# Editing a nanobody against a Streptomyces ketopantoate reductase domain

The target is a ketopantoate reductase C-terminal domain-containing protein from an unclassified Streptomyces, and the binder is a 126-residue nanobody. All structures and binding outcomes here come from computation, and none has been measured.

Target sequence: MWHKWVFIATTTTITCIAQGTIGDVAAVSGGKGFADAVLAEAAAVSGAAGHPLPDAAYVALQATVTQEGSPFAPSMYRDVLDVRPTEVEHVLASLARAAKRLDLSAPLLNAAVVRLRVHNQRVANASRPG

Starting nanobody: QVQLVESGGGPVEAGGSLRLSCAASGRRILQYTFAWFRQAPGKEREFLSVLRPGSSSASIADSVKGRFTMSRDPAKITVYLQMNGLKPEDTAVYYCAAGRLYYGSSLNRPEYYDDWGQGTQVTVSS

The predicted pose of the binder on its target:
């Protein structure tokens, strides 16, 4: 369960901030470092919440989120591209709140939450008659 | 920054075991990468093990794999190095190091670590 949540939070943050697939990010200078930093934030929150990752799982996630050529685009990123509301509150905001309660620094997760909330507000405003 | 204090070193006979501790203090300790290094006289610091933020198990250097393990008490801000089957060539000063990880590069280089303990001497007699 927590491996999946760390994976989803990490890939969603990477793709929604950078506005590209995992492979798009991995291909640019600084992109792999950015992906590593996002994974480190999400994994640290999970660990501090009592659900640390085994080293093998961490290394596998790291390889996945830095994979050059990966077309991976998580569902929330695809929702952004399709101009649909995202489930940011359930998926990311809960992890960001956990970071705050645990006195952890999570600026990248927080940035993604803000980005997606602004997106959701714009979608909601655009769906109004008139 | 974190402050690191190693303990548990000392003399031990070949074949014996020691458990080193590294007490860490500072803000946001759980977001740090921790590593063990050692330095024998006249040699450079040698990487032994690393524990990433949010990981429950450590990566161990091939030279000590099977004999050394690294762990952390998840309820405490202490990391450990368990050393078994000690040999005279393990004689060295052992260092705990901590750093914030933002890179995908190898963590076996001392320059990635900002904070170091004072070291604890391990002396293995034949």
């Amino acid at each position: 369960m927590w491996h999946k949540w760390v994976f989803i939070a990490t890939t969603t943050t990477i793709t929604c901030i950078a506005q590209g697939t995992i492979g798009d990010v991995a291909a640019v200078s600084g992109g792999k470092g950015f992906a590593d930093a996002v994974l480190a934030e999400a994994a640290a929150v999970s660990g501090a919440a009592g659900h640390p990752l085994p080293d093998a799982a961490y290394v596998a996630l790291q390889a996945t989120v830095t994979q050059e050529g990966s077309p991976f685009a998580p569902s929330m990123y695809r929702d952004v591209l399709d101009v649909r509301p995202t489930e940011v509150e359930h998926v990311l905001a809960s992890l960001a709140r956990a970071a705050k309660r645990l006195d952890l620094s999570a600026p990248l997760l927080n940035a993604a939450v803000v980005r997606l909330r602004v997106h959701n507000q714009r979608v909601a405003n655009a769906s109004r008659p008139g | 920054q974190v402050q690191l204090v190693e303990s548990g070193g000392g003399p031990v006979e070949a074949g014996g075991s020691l458990r080193l501790s590294c007490a860490a203090s500072g803000r946001r300790i759980l977001q740090y990468t921790f590593a063990w290094f050692r330095q024998a006289p006249g040699k450079e610091r040698e990487f032994l093990s690393v524990l990433r933020p949010g990981s429950s198990s450590a990566s161990i250097a091939d030279s000590v794999k099977g004999r050394f393990t690294m762990s952390r008490d998840p309820a405490k801000i202490t990391v450990y190095l368990q050393m078994n089957g000690l040999k005279p060539e393990d004689t060295a000063v052992y260092y705990c190091a901590a750093g914030r990880l933002y890179y995908g590069s190898s963590l076996n280089r001392p320059e990635y670590y900002d904070d170091w303990g004072q070291g604890t001497q391990v002396t293995v007699s034949s």

Numbering is sequential along each chain and follows no antibody scheme. The nanobody's CDR1 meets the target loop from Asp103 to Ser105, where its Arg27 forms a salt bridge. CDR2 hydrogen-bonds to the backbone of target Leu53, while its Arg52 pairs with target Asp55. CDR3 touches the target helix bearing Asp36 and Ala37.

Each mutant is made from, and compared with, the best design so far, called the parent.

## R27Q/S56Y

Q: Does R27Q/S56Y compromise recognition of the target?

A: Yes, predicted recognition is compromised. In the parent, binder Arg27 pairs with target Asp103, and binder Ser56 rests on target Pro52 while hydrogen-bonding to Leu53. The mutant cannot be placed reliably, so its contacts are unknown. Either the lost charge or the added bulk could be responsible.

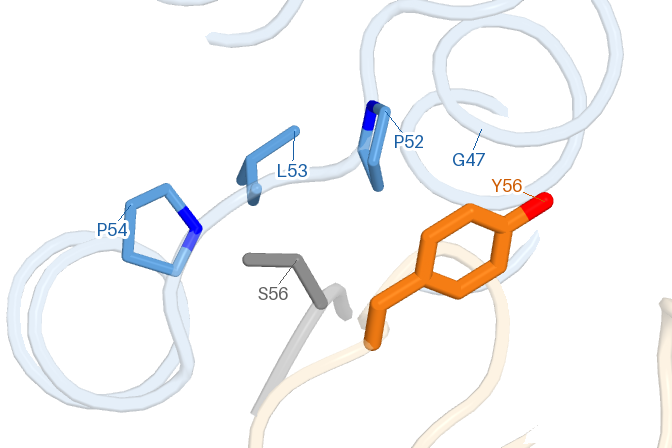
S56Y near target Gly47, Pro52, Leu53 and Pro54, with the old side chain gray, the new one orange and target residues blue. The close-ups each come from a single predicted structure, whose polar contacts are dashed; the discussion ignores those that don't recur across predictions.

## Y103E

Q: Is Y103E an upgrade over the parent for binding?

A: Yes, it is a predicted upgrade and becomes the parent. Tyrosine and glutamate at this CDR3 position both merely graze target Asp36, so the contacts do not explain the gain.

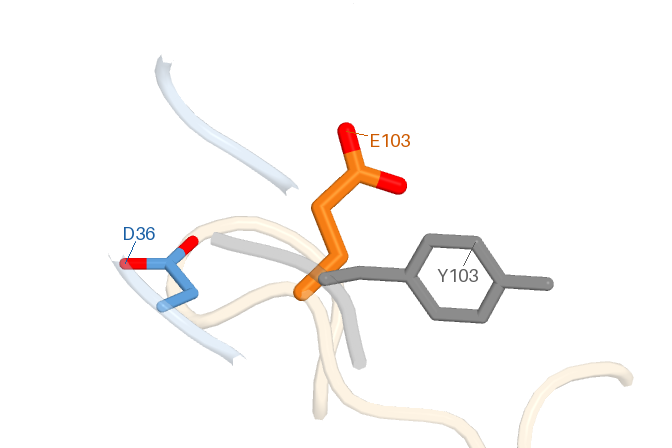
Y103E beside target Asp36.

## R28Q/Q31N

Q: Would R28Q/Q31N disrupt binding?

A: No, it enhances modelled binding, and both edits are kept. Binder Gln28 gives up arginine's salt bridge and hydrogen bond to target Asp103 but lies against Asp103, Leu104 and Ser105. The shorter Asn31 preserves glutamine's packing and its bond to the target Ser105 backbone. Binder Pro53 gains contact with target Ala44, while binder Ser55 loses its bond to target Leu53. Smaller side chains may let CDR1 settle better, though neither edit can be credited alone.

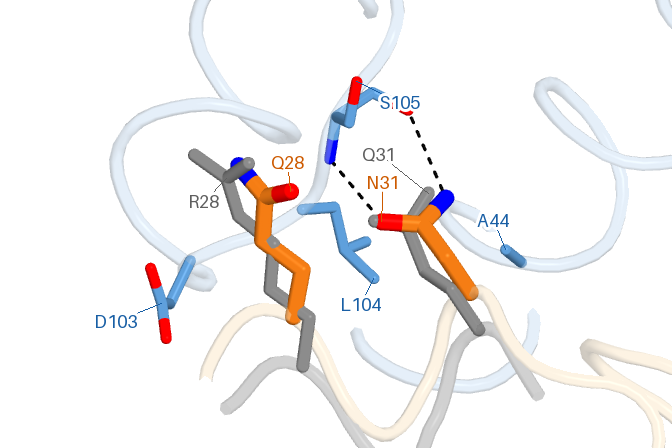
R28Q/Q31N with target Ala44, Asp103, Leu104 and Ser105.

## R52V/G104S

Q: Does R52V/G104S compromise recognition?

A: Yes, predicted recognition suffers badly. Binder Val52 still touches target Tyr58 but cannot replace arginine's salt bridge to Asp55, and binder Ser59 lets go of that aspartate too. In CDR3, Ser104 lacks glycine's backbone bond to target Asp36 and only brushes Gln62. Leaving Asp55 without these partners is a plausible cost, but the edits are not separated.

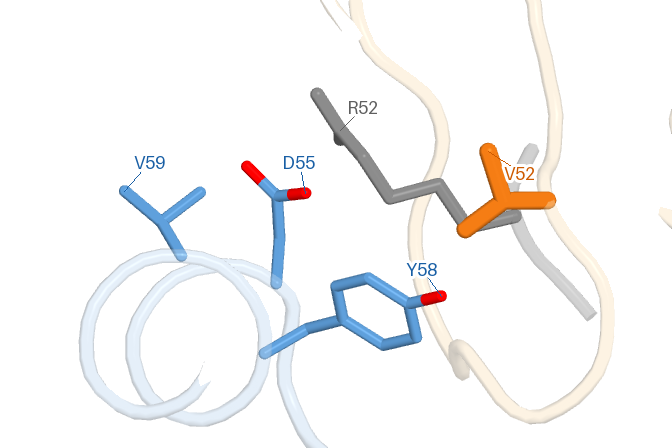
R52V with target Asp55, Tyr58 and Val59.

## S56Y

Q: Is S56Y alone an upgrade over the parent?

A: No, it is a predicted downgrade. Binder Tyr56 stays against target Pro52 but loses both of serine's hydrogen bonds to the Leu53 backbone. Binder Ser55 regains a bond there, apparently too little to compensate. The ring may be an awkward fit along this loop.

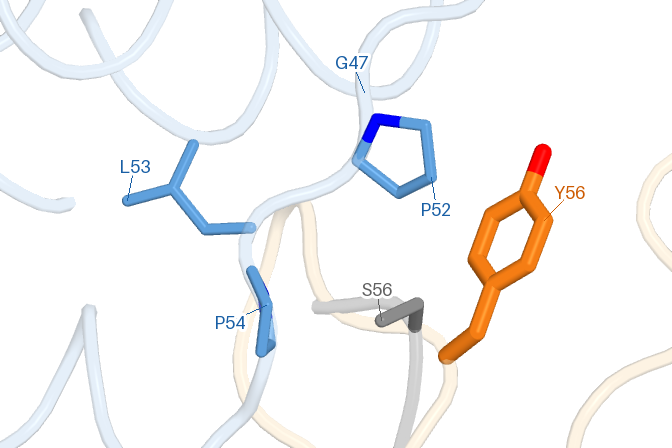
S56Y with target Gly47, Pro52, Leu53 and Pro54.

## G54K

Q: Would G54K disrupt binding?

A: Yes, modelled binding is severely disrupted. Binder Gly54 bonds backbone to backbone with target Leu53, whereas the lysine mutant finds no dependable binding position. Glycine allows close approach and unusual backbone angles, and a long, charged side chain probably interferes with one or both.

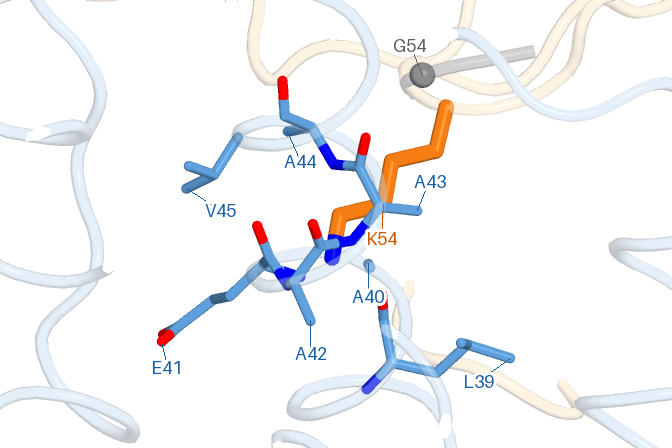
G54K laid onto the parent's pose, with target Leu39 through Val45.

## G104E

Q: Does G104E compromise recognition?

A: No, predicted recognition improves, and Glu104 joins the parent. It retains glycine's backbone hydrogen bond to target Asp36 and adds packing against target Gln62. The benefit likely comes from reaching more surface while keeping the existing bond, as no salt bridge appears.

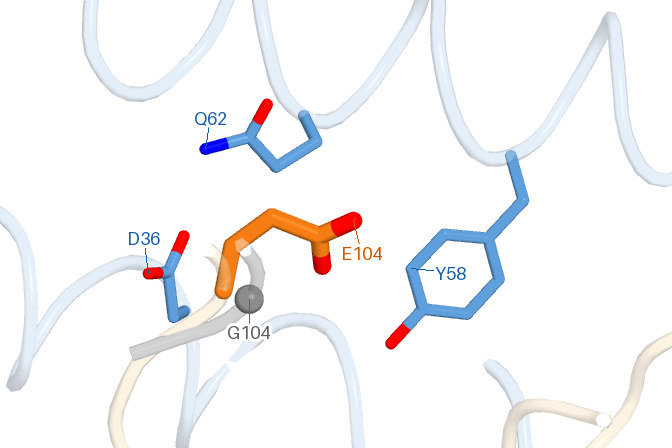
G104E with target Asp36, Tyr58 and Gln62.

## N31Q/R100G

Q: Is N31Q/R100G an upgrade over the parent?

A: No, it is a steep predicted downgrade. Binder Gln31 makes the same contacts with target Leu104 and Ser105 as asparagine. Binder Arg100 only skims Ser105, Gly100 has no lasting contact, and binder Gln28 stops packing on target Asp103. These changes seem small for such a loss. Glycine may loosen CDR3, but that is untested alone.

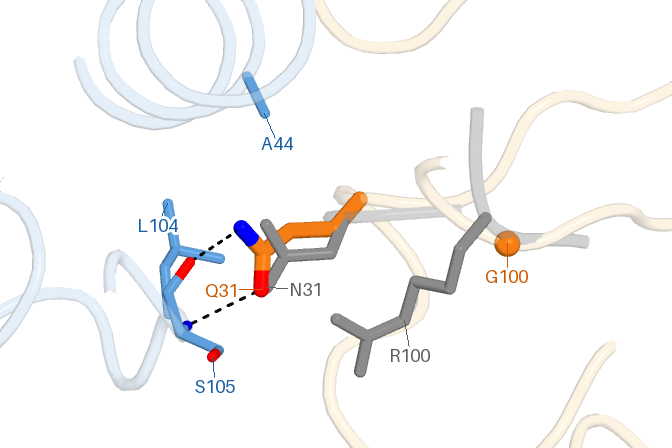
N31Q/R100G with target Ala44, Leu104 and Ser105.

## G54I

Q: Would G54I disrupt binding?

A: Yes, predicted binding deteriorates sharply. Where binder Gly54 bonds to target Leu53, isoleucine leaves the complex without a trustworthy arrangement. Since a hydrophobic residue fares as poorly as lysine, size or backbone shape is a likelier problem than charge.

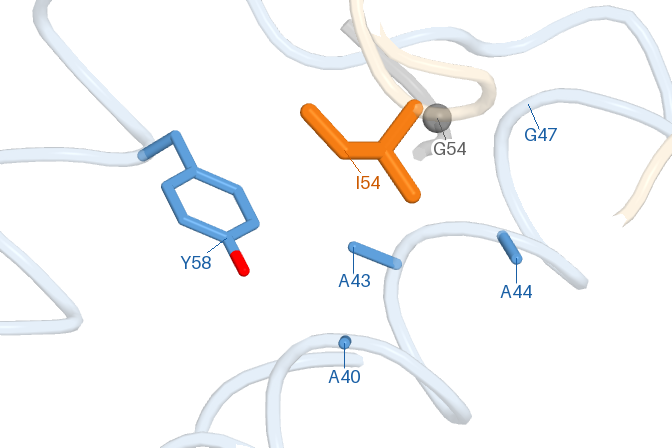
G54I with target Ala40, Ala43, Ala44, Gly47 and Tyr58.

## L101P

Q: Does L101P compromise recognition?

A: No, predicted recognition is essentially unaffected, and the parent stays. Binder Leu101 hardly reaches target Ala37, so little is lost when proline makes no consistent contact. A new bond from binder Lys76 to the target Gly47 backbone brings no evident net gain.

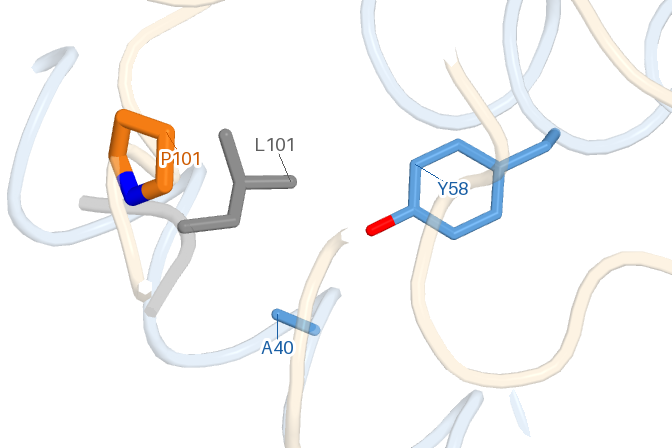
L101P with target Ala40 and Tyr58.

## L30G/S55T

Q: Is L30G/S55T an upgrade over the parent?

A: Yes, it is a computed upgrade, and both edits carry forward. In CDR1, Gly30 surrenders leucine's packing on target Ala48 and only grazes Ala44 and Leu104. In CDR2, Thr55 sits against target Tyr58, which serine scarcely reaches. Threonine's extra methyl group may suit that ring, though glycine could also help by relaxing CDR1.

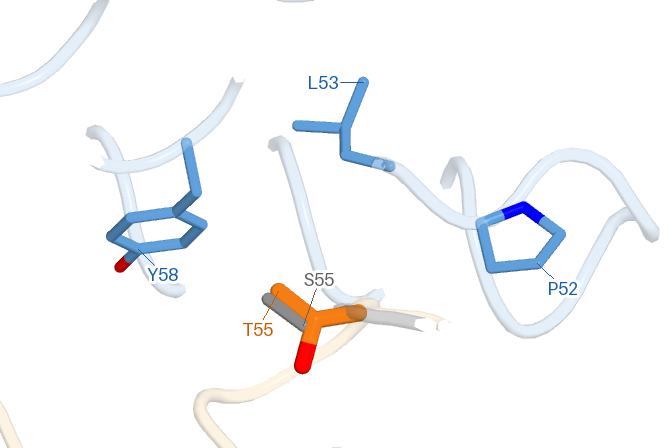
S55T with target Pro52, Leu53 and Tyr58.

## S56N

Q: Would S56N disrupt binding?

A: No, modelled binding looks undisturbed, and the parent is retained. Binder Asn56 keeps the packing on target Pro52 and the backbone-to-backbone bond with Leu53, losing only serine's side-chain bond. Binder Thr55 gains contact with Leu53. The serine hydroxyl thus appears replaceable.

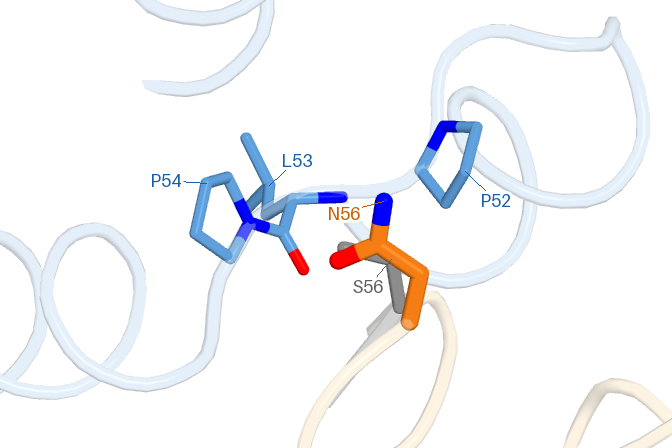
S56N with target Pro52, Leu53 and Pro54.

## G54Y/S56A

Q: Does G54Y/S56A compromise recognition?

A: Yes, predicted recognition is heavily compromised. Binder Tyr54 adds packing on target Ala40, Ala43, Ala44 and Tyr58, and both edited positions keep their backbone bonds to Leu53. However, Ala56 loses serine's side-chain bond and its contact with target Pro52. Target Asp55 also loses binder Arg52 and Ser59, while its bonds with binder Ser57 rearrange. The ring may wedge CDR2 out of position, consistent with the other Gly54 replacements, although Ala56 could contribute.

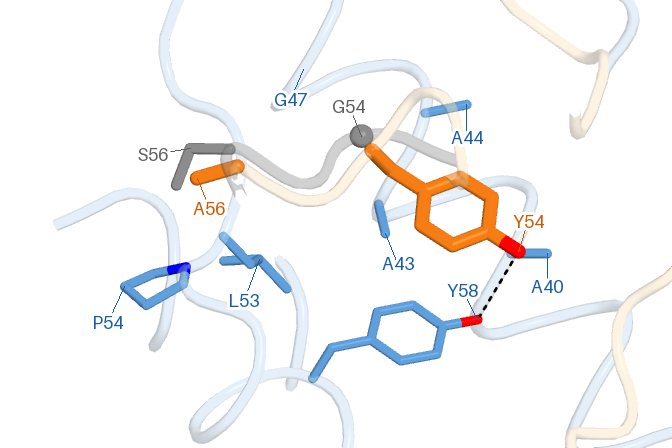
G54Y/S56A with target Ala40, Ala43, Ala44, Gly47, Leu53, Pro54 and Tyr58.

## R52A/Y102W

Q: Is R52A/Y102W an upgrade over the parent?

A: No, it is a major predicted downgrade. Binder Ala52 still touches target Tyr58, but the salt bridge to Asp55 is gone. Binder Trp102 presses on target Ala37, which tyrosine only brushes in this parent, while binder Glu104 loses target Asp36 and Gln62. Both mutants lacking Arg52 fare badly, suggesting that its charge matters, but both also disturb CDR3.

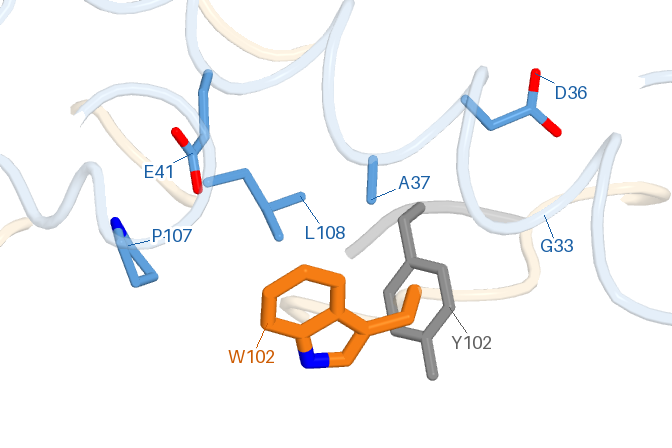
Y102W with target Gly33, Asp36, Ala37, Glu41, Pro107 and Leu108.

## N31V/S56Y

Q: Would N31V/S56Y disrupt binding?

A: Yes, binding is predicted to weaken. Binder Val31 leaves target Leu104 and Ser105 for Ala40 and Glu41, and binder Arg27 and Gln28 lose target Asp103. Binder Tyr56 spreads across target Pro52, Leu53 and Pro54, keeping only the backbone-to-backbone bond, and binder Arg52 and Pro53 gain packing. That seems not to repay CDR1's losses. Since Tyr56 is unfavorable alone, valine's share is uncertain.

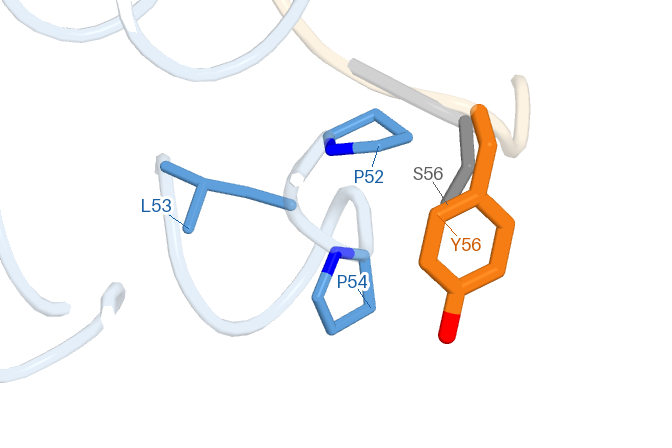
S56Y with target Pro52, Leu53 and Pro54.

## S56Q

Q: Does S56Q compromise recognition?

A: No, predicted recognition is about unchanged, so serine stays. Binder Gln56 keeps the backbone-to-backbone bond with target Leu53 and extends its packing from Pro52 to Leu53 and Pro54, perhaps offsetting the lost side-chain bond. A flexible amide seems easier to accommodate here than tyrosine's ring.

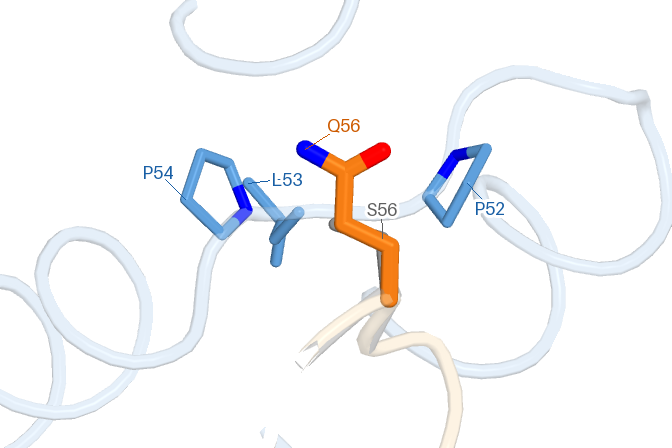
S56Q with target Pro52, Leu53 and Pro54.

## The final design

The best design carries R28Q/L30G/Q31N/S55T/Y103E/G104E. It is predicted to bind far better than the starting nanobody, with a confidently modelled interface.

Final nanobody: QVQLVESGGGPVEAGGSLRLSCAASGRQIGNYTFAWFRQAPGKEREFLSVLRPGTSSASIADSVKGRFTMSRDPAKITVYLQMNGLKPEDTAVYYCAAGRLYEESSLNRPEYYDDWGQGTQVTVSS

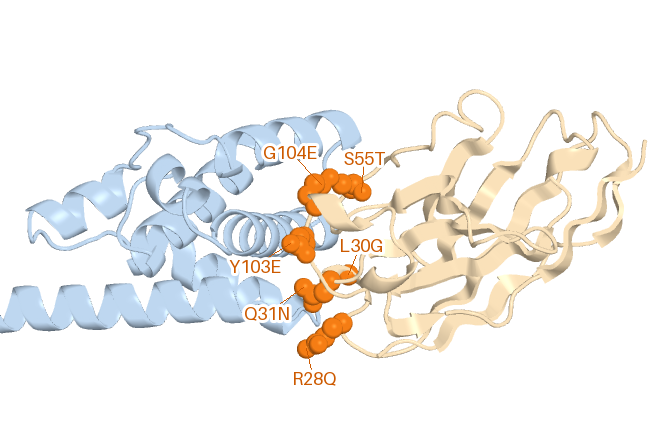
The final complex, with the target pale blue, the binder pale orange and side chains that differ from the start as orange spheres.

## What this target wants from a binder

The predictions favor a CDR2 that lies close along the target's Leu53 backbone. That means glycine at binder position 54 and a modest polar residue at 56, where serine, asparagine and glutamine perform similarly. Target Asp55 appears best served by binder Arg52, supported by hydrogen bonds from Ser57 and Ser59. Binder Pro53 and Thr55 supply compact packing on target Ala44 and Tyr58.

At the target loop from Asp103 to Ser105, the favored design uses binder Arg27 for a salt bridge, neutral amides at 28 and 31, and Arg100, which hydrogen-bonds to Ser105 in the final model. In CDR3, binder Glu104 bridges target Asp36 and Gln62. Binder Glu103 is also favored, for unclear reasons, and Gly30 is supported only together with Thr55.

The predictions argue against bulky side chains at binder position 54 and tyrosine at 56. They also caution against removing Arg27, Arg52 or Arg100, though each is replaced only alongside another edit. Extra packing seems to help when the existing polar anchors survive, and to be a poor trade when it displaces them.